Researcher: A tryptophan in a loop near the target's N-terminus stands out at this site, beside a helical surface rich in aromatic side chains. The target is a probable transcriptional regulator from Geofilum rubicundum, possibly just one domain of it: MIKTDNEQWPDHWIELFGHFHDTLFQHYDEALSGTKHIVLKMQSFWEYFSRLFSNPHKAHKIIKKARSISAYHEAVRTILAGERV

The starting design is a helical minibinder of 93 residues: SVLQEPFEEYRQLSESSLAFLIYVVRENLRAIREGGEEEIRRISDEEERRALEREREQDIRFLRRLLRLVEIAYRRKRRRRRRRRRRRRRRRQ

Folding the sequences together gives this model.
Amino acid sequence: MIKTDNEQWPDHWIELFGHFHDTLFQHYDEALSGTKHIVLKMQSFWEYFSRLFSNPHKAHKIIKKARSISAYHEAVRTILAGERV
Amino acid sequence: SVLQEPFEEYRQLSESSLAFLIYVVRENLRAIREGGEEEIRRISDEEERRALEREREQDIRFLRRLLRLVEIAYRRKRRRRRRRRRRRRRRRQ
């Protein structure tokens, strides 16, 4: 079910997504020991997350540029802030 | 654990907010199943393929747990709405 087709989401859906994202991030930050890099793992989810946003290609592009944990969080913040407009 | 605190927040959310979260989790589950199959087909090394399959199964298991928690809260909200409609009906009689 895609947002643009026929569904209205709650007014605060961006904040709800943020909470879901943070839960997922924390889970993988705790679960990935050894060889996995959390930024790469989270970036793979953005193939699907980007579809929630008004410009999916832009959102995914911003995420793919991130090369550190701090850059990743900044990218997410940028995407969420841009959608709130 | 990481799921305990979000569960308490889910109980505070509206029915529509819970429906949105259910949608997001379900879409992620579908995508992992479809994307995982393609990625696995490209891997010839057996040990690497098995490691990726285990990772995919862990992702699915976690998301299913999260989905269950959100669905429980969602069903509770629907039961409360049905009780309110029954009370309105009795007042009009």

Modeller: All structures and effects on binding here are computer predictions, not measurements. The binder's second helix lies along the target's Trp9, Leu16, Phe20, Phe45, Tyr48 and Phe49, while its third meets Leu24, His27, Tyr28 and Lys41. Each candidate is compared with the template, the best design so far.

Researcher: In the binder, what about phenylalanine in place of Leu3, glutamine in place of Phe20 and glycine in place of Ala31?

Modeller: That candidate scores far below the template, with no reliable binding pose. The binder's Phe20 normally rests against the target's Trp9, Pro10, Trp13 and Leu16, and Ala31 against Tyr48; Leu3 has no stable contact. Polar glutamine may suit that oily patch poorly, and glycine can loosen a helix, but the effects cannot be separated.

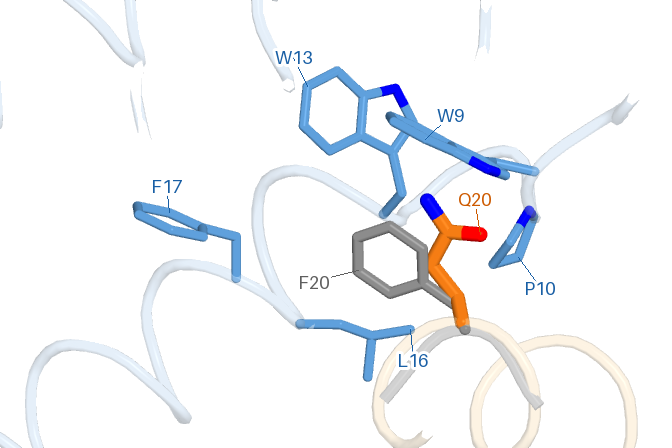
Glutamine in place of Phe20, overlaid on the template's pose near Trp9 and Trp13, with the old side chain gray, the new orange and target residues blue. In every panel, a dashed line is a polar contact in that particular model; the discussion ignores those that don't recur across predictions.

Researcher: And leucine in place of Val25, in the second helix?

Modeller: It ranks about level. Both side chains touch the target's Phe20, so the extra carbon seems to add little. The template keeps valine.

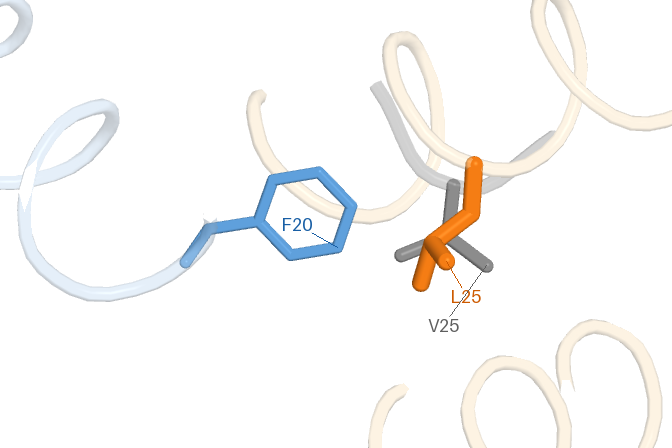
Leucine in place of Val25, beside the target's Phe20.

Researcher: In the third helix, how does asparagine in place of Phe62 fare?

Modeller: It is expected to reduce affinity. Phenylalanine covers the target's Leu24 and His27, whereas asparagine hydrogen-bonds to His27 but loses Leu24. The new bond and some contacts gained elsewhere apparently do not repay the lost hydrophobic cover.

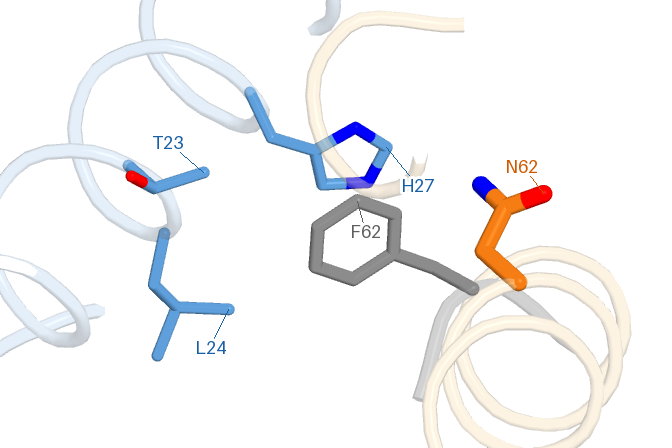
Asparagine in place of Phe62, near the target's Thr23, Leu24 and His27.

Researcher: What happens with glutamine in place of Glu55, in that same helix?

Modeller: The candidate ranks lower, and its placement becomes uncertain. Glu55 forms a salt bridge with the target's Lys41. Glutamine is similar in size but neutral, which suggests the charge matters.

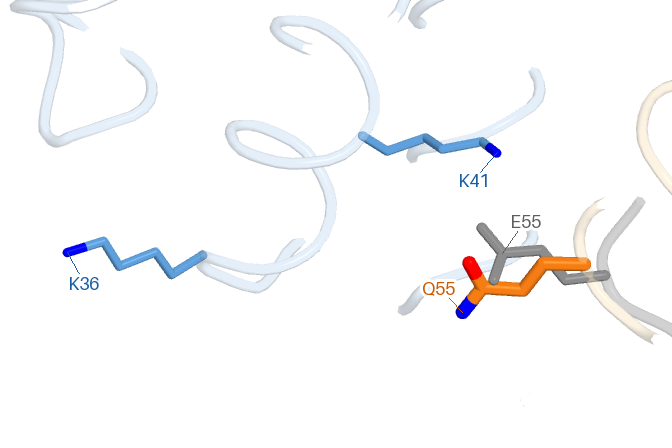
Glutamine in place of Glu55, with the target's Lys36 and Lys41.

Researcher: What about leucine in place of the binder's Phe20, by itself?

Modeller: This is expected to be a much weaker binder, and no convincing pose emerges. Leucine is hydrophobic too, but its shorter, branched side chain may fail to span the patch from the target's Trp9 to Leu16.

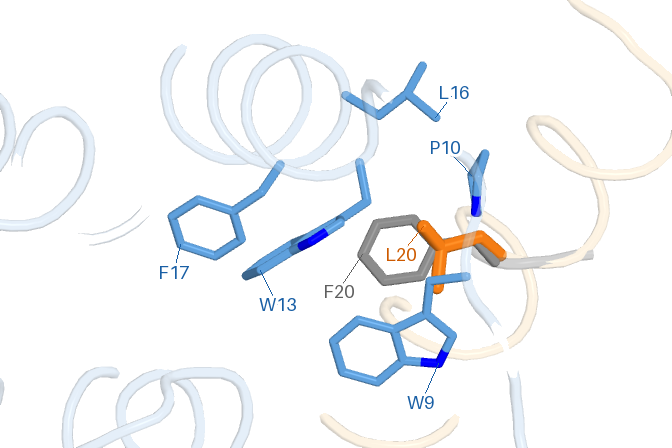
Leucine in place of Phe20, overlaid on the template's pose near the target's Trp9, Trp13 and Leu16.

Researcher: Take tryptophan in place of Tyr23, isoleucine in place of Ala31 and leucine in place of Ile32.

Modeller: The modelled interface deteriorates sharply, leaving no dependable pose. The original second-helix residues meet the target's Trp9, Tyr48 and Phe45, respectively. Added bulk or altered branching could spoil the fit, though no one change can be blamed.

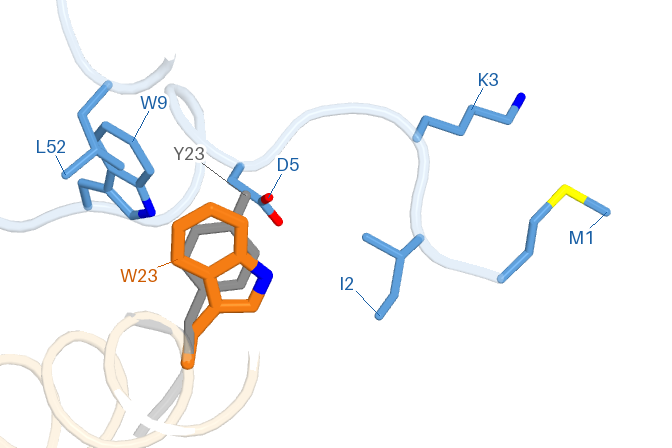
Tryptophan in place of Tyr23, near the target's Ile2, Trp9 and Leu52.

Researcher: How about valine in place of Leu3, with alanine in place of both Glu9 and Ser17?

Modeller: It ranks far lower, with its position on the target unresolved. In the first helix, Leu3 has no lasting contact and Glu9 only grazes the target's His19. Ser17, in the second, hydrogen-bonds to His12, which alanine's side chain cannot do. That loss is one possible cause among these changes.

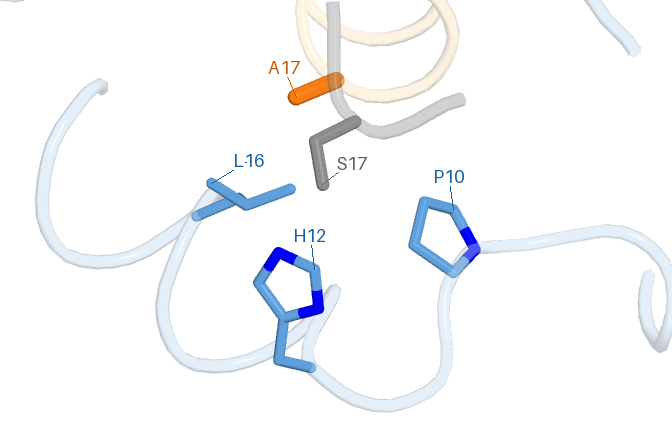
Alanine in place of Ser17, near the target's Pro10, His12 and Leu16.

Researcher: And glycine in place of Glu27, in the second helix?

Modeller: That is expected to enhance affinity, and it becomes the template. Glutamate has no stable target contact, and glycine merely brushes Tyr48, so the contacts do not explain the gain. Removing a charged side chain near that ring might ease the approach.

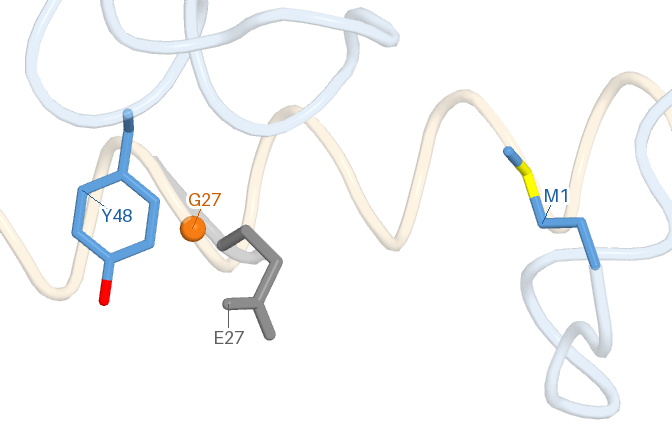
Glycine in place of Glu27, with the target's Met1 and Tyr48.

Researcher: Next door, what does glutamine in place of Asn28 do?

Modeller: The modelled interface improves greatly, making this the new template. Asparagine touches the target's Phe49, while glutamine reaches Phe45 and Tyr48 as well. Its extra methylene probably lets it lie across the aromatic cluster.

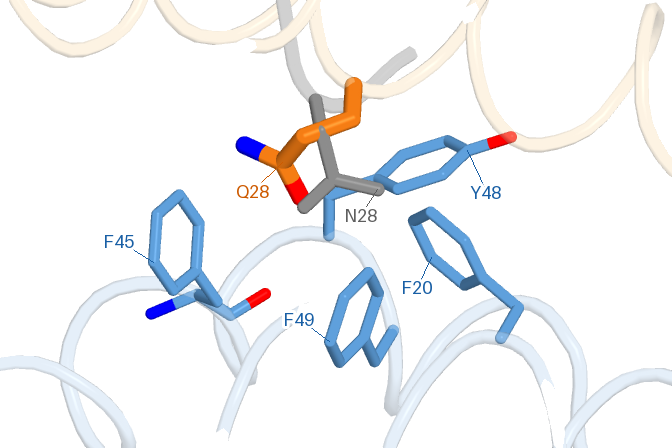
Glutamine in place of Asn28, among the target's Phe45, Tyr48 and Phe49.

Researcher: What about tryptophan in place of the binder's Phe20?

Modeller: It scores about the same, so the template stands. Either ring contacts the target's Trp9, Pro10, Trp13, Leu16 and Phe17. The patch seems to have room for the larger one, but new contacts elsewhere, at the target's N-terminus, bring no clear benefit.

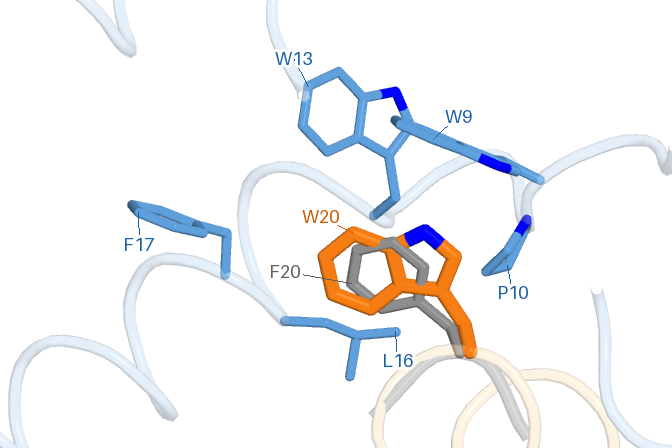
Tryptophan in place of Phe20, beside the target's Trp9, Trp13 and Phe17.

Researcher: Suppose the binder has methionine in place of both Ser17 and Gly27, plus leucine in place of Phe62.

Modeller: That scores far below the template. Met17 adds the target's Pro10 and Met27 leans on Tyr48, but Leu62 holds neither Leu24 nor His27. The binder shifts, and its Gln28 loses Tyr48. Crowding by methionine or the missing ring could each contribute.

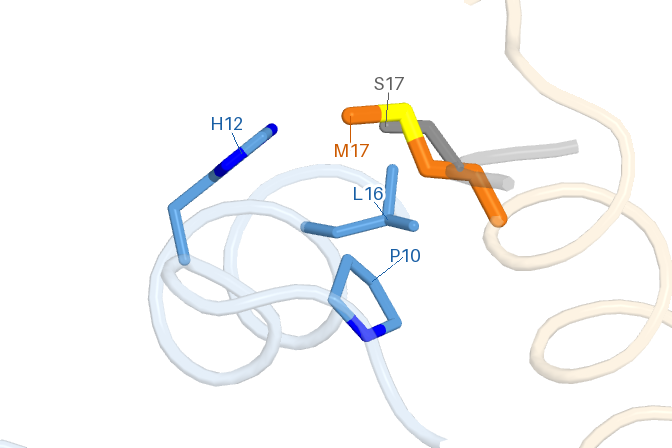
Methionine in place of Ser17, near the target's Pro10, His12 and Leu16.

Researcher: And methionine in place of the binder's Phe20?

Modeller: Predicted affinity is essentially unchanged, and the template stays. Methionine keeps the target's Trp9, Trp13, Leu16 and Phe17 but loses Pro10, while the pose moves and trades contacts elsewhere. Given the leucine result, reach and shape may matter more here than aromaticity.

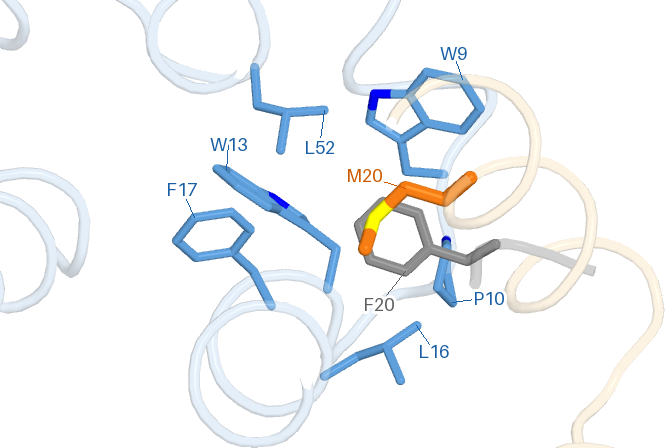
Methionine in place of Phe20, near the target's Trp9, Trp13, Leu16 and Phe17.

Researcher: What of methionine in place of Leu13, tryptophan in place of Phe20 and isoleucine in place of Leu66?

Modeller: This is expected to be a stronger binder, and all three changes enter the template. Met13, in a binder loop, keeps the target's Leu16 and adds His19. Trp20 retains the same partners. In the third helix, Ile66 still touches the target's Phe20, now joined by Leu63. Tryptophan alone makes little difference, so the gain probably involves the other changes or the combination.

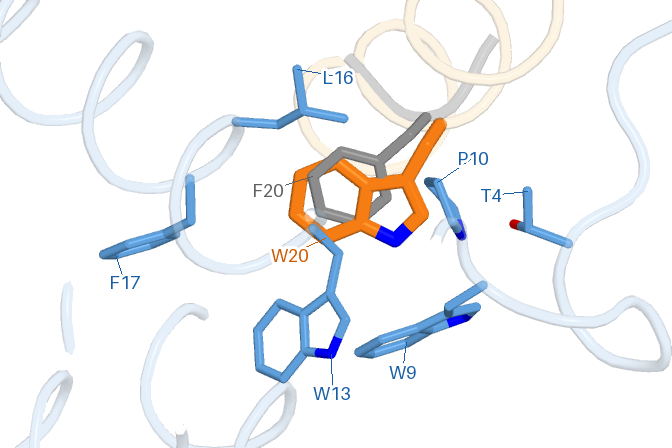
Tryptophan in place of Phe20, with the target's Trp9, Pro10, Trp13 and Leu16.

Researcher: How does valine in place of the binder's Leu52 compare?

Modeller: It ranks alongside the template and is not kept. Neither side chain at this third-helix position makes lasting contact with the target, which probably explains the indifference.

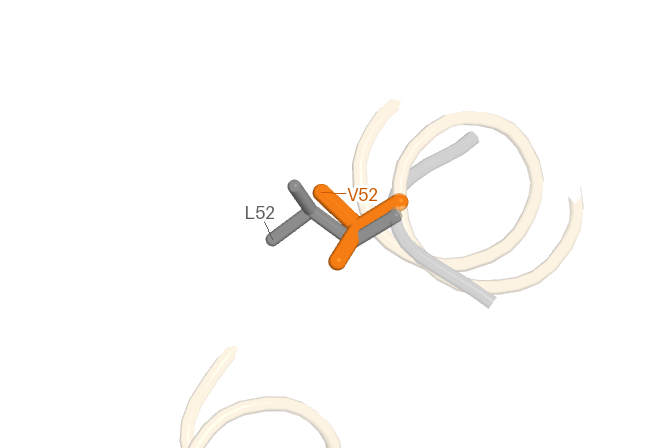
Valine in place of Leu52, with no target residue close enough to draw.

Researcher: Consider glutamine in place of Arg26, glutamate in place of Asp59 and threonine in place of Ile66.

Modeller: The changes are expected to reduce affinity severely, and no trustworthy pose remains. Arg26 has no regular target partner, but Asp59 hydrogen-bonds to the target's Tyr28 and pairs with Lys41, and Ile66 meets its Phe20. Longer glutamate might misplace the charge, or polar threonine might suit the ring poorly; neither is isolated.

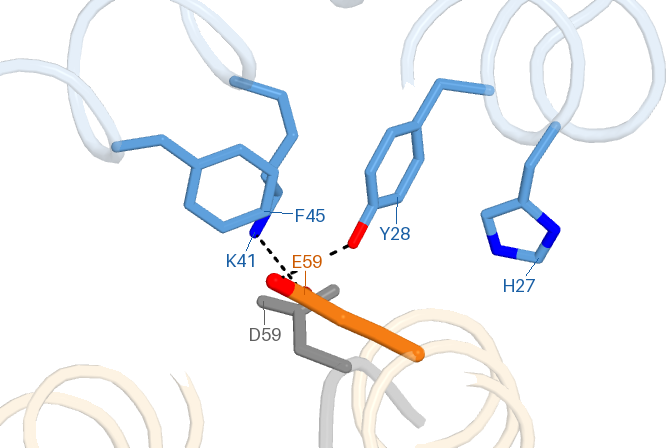
Glutamate in place of Asp59, near the target's Tyr28 and Lys41.

Researcher: And methionine in place of Ile66?

Modeller: The modelled interface is about as good, so isoleucine stays. Methionine keeps the target's Phe20 and also reaches Thr23 and Leu24, yet the wider contact brings no evident advantage.

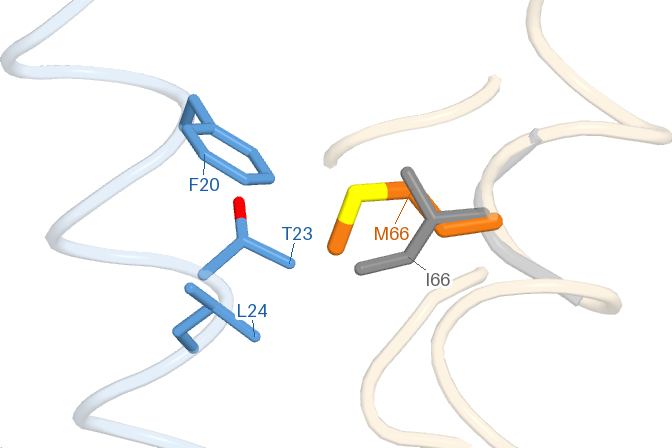
Methionine in place of Ile66, beside the target's Phe20, Thr23 and Leu24.

Researcher: Which design comes out best?

Modeller: The one carrying Met13, Trp20, Gly27, Gln28 and Ile66. It ranks far above the start, with a confidently predicted interface: SVLQEPFEEYRQMSESSLAWLIYVVRGQLRAIREGGEEEIRRISDEEERRALEREREQDIRFLRRILRLVEIAYRRKRRRRRRRRRRRRRRRQ

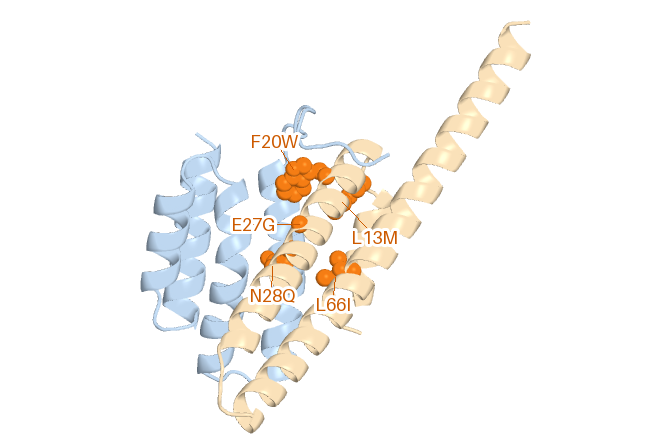
The final complex, target pale blue and binder pale orange, with side chains that differ from the start as orange spheres.

Researcher: So what does this target want from a binder?

Modeller: The predictions favor broad cover of its aromatic surface. Binder position 20 takes phenylalanine, tryptophan or methionine against the patch around the target's Trp9 and Trp13. Glutamine at 28 spans Phe45, Tyr48 and Phe49, with glycine preferred to glutamate at 27. Phenylalanine at 62 covers Leu24 and His27, and a hydrophobic residue at 66 meets the target's Phe20. Acidic residues at 55 and 59 pair with Lys41.

They disfavor leucine at 20, asparagine at 62 and neutral glutamine at 55. With less certainty, since the evidence comes from grouped changes, they favor methionine at 13 and leaving the binder's Ser17, Ala31 and Asp59 as they are.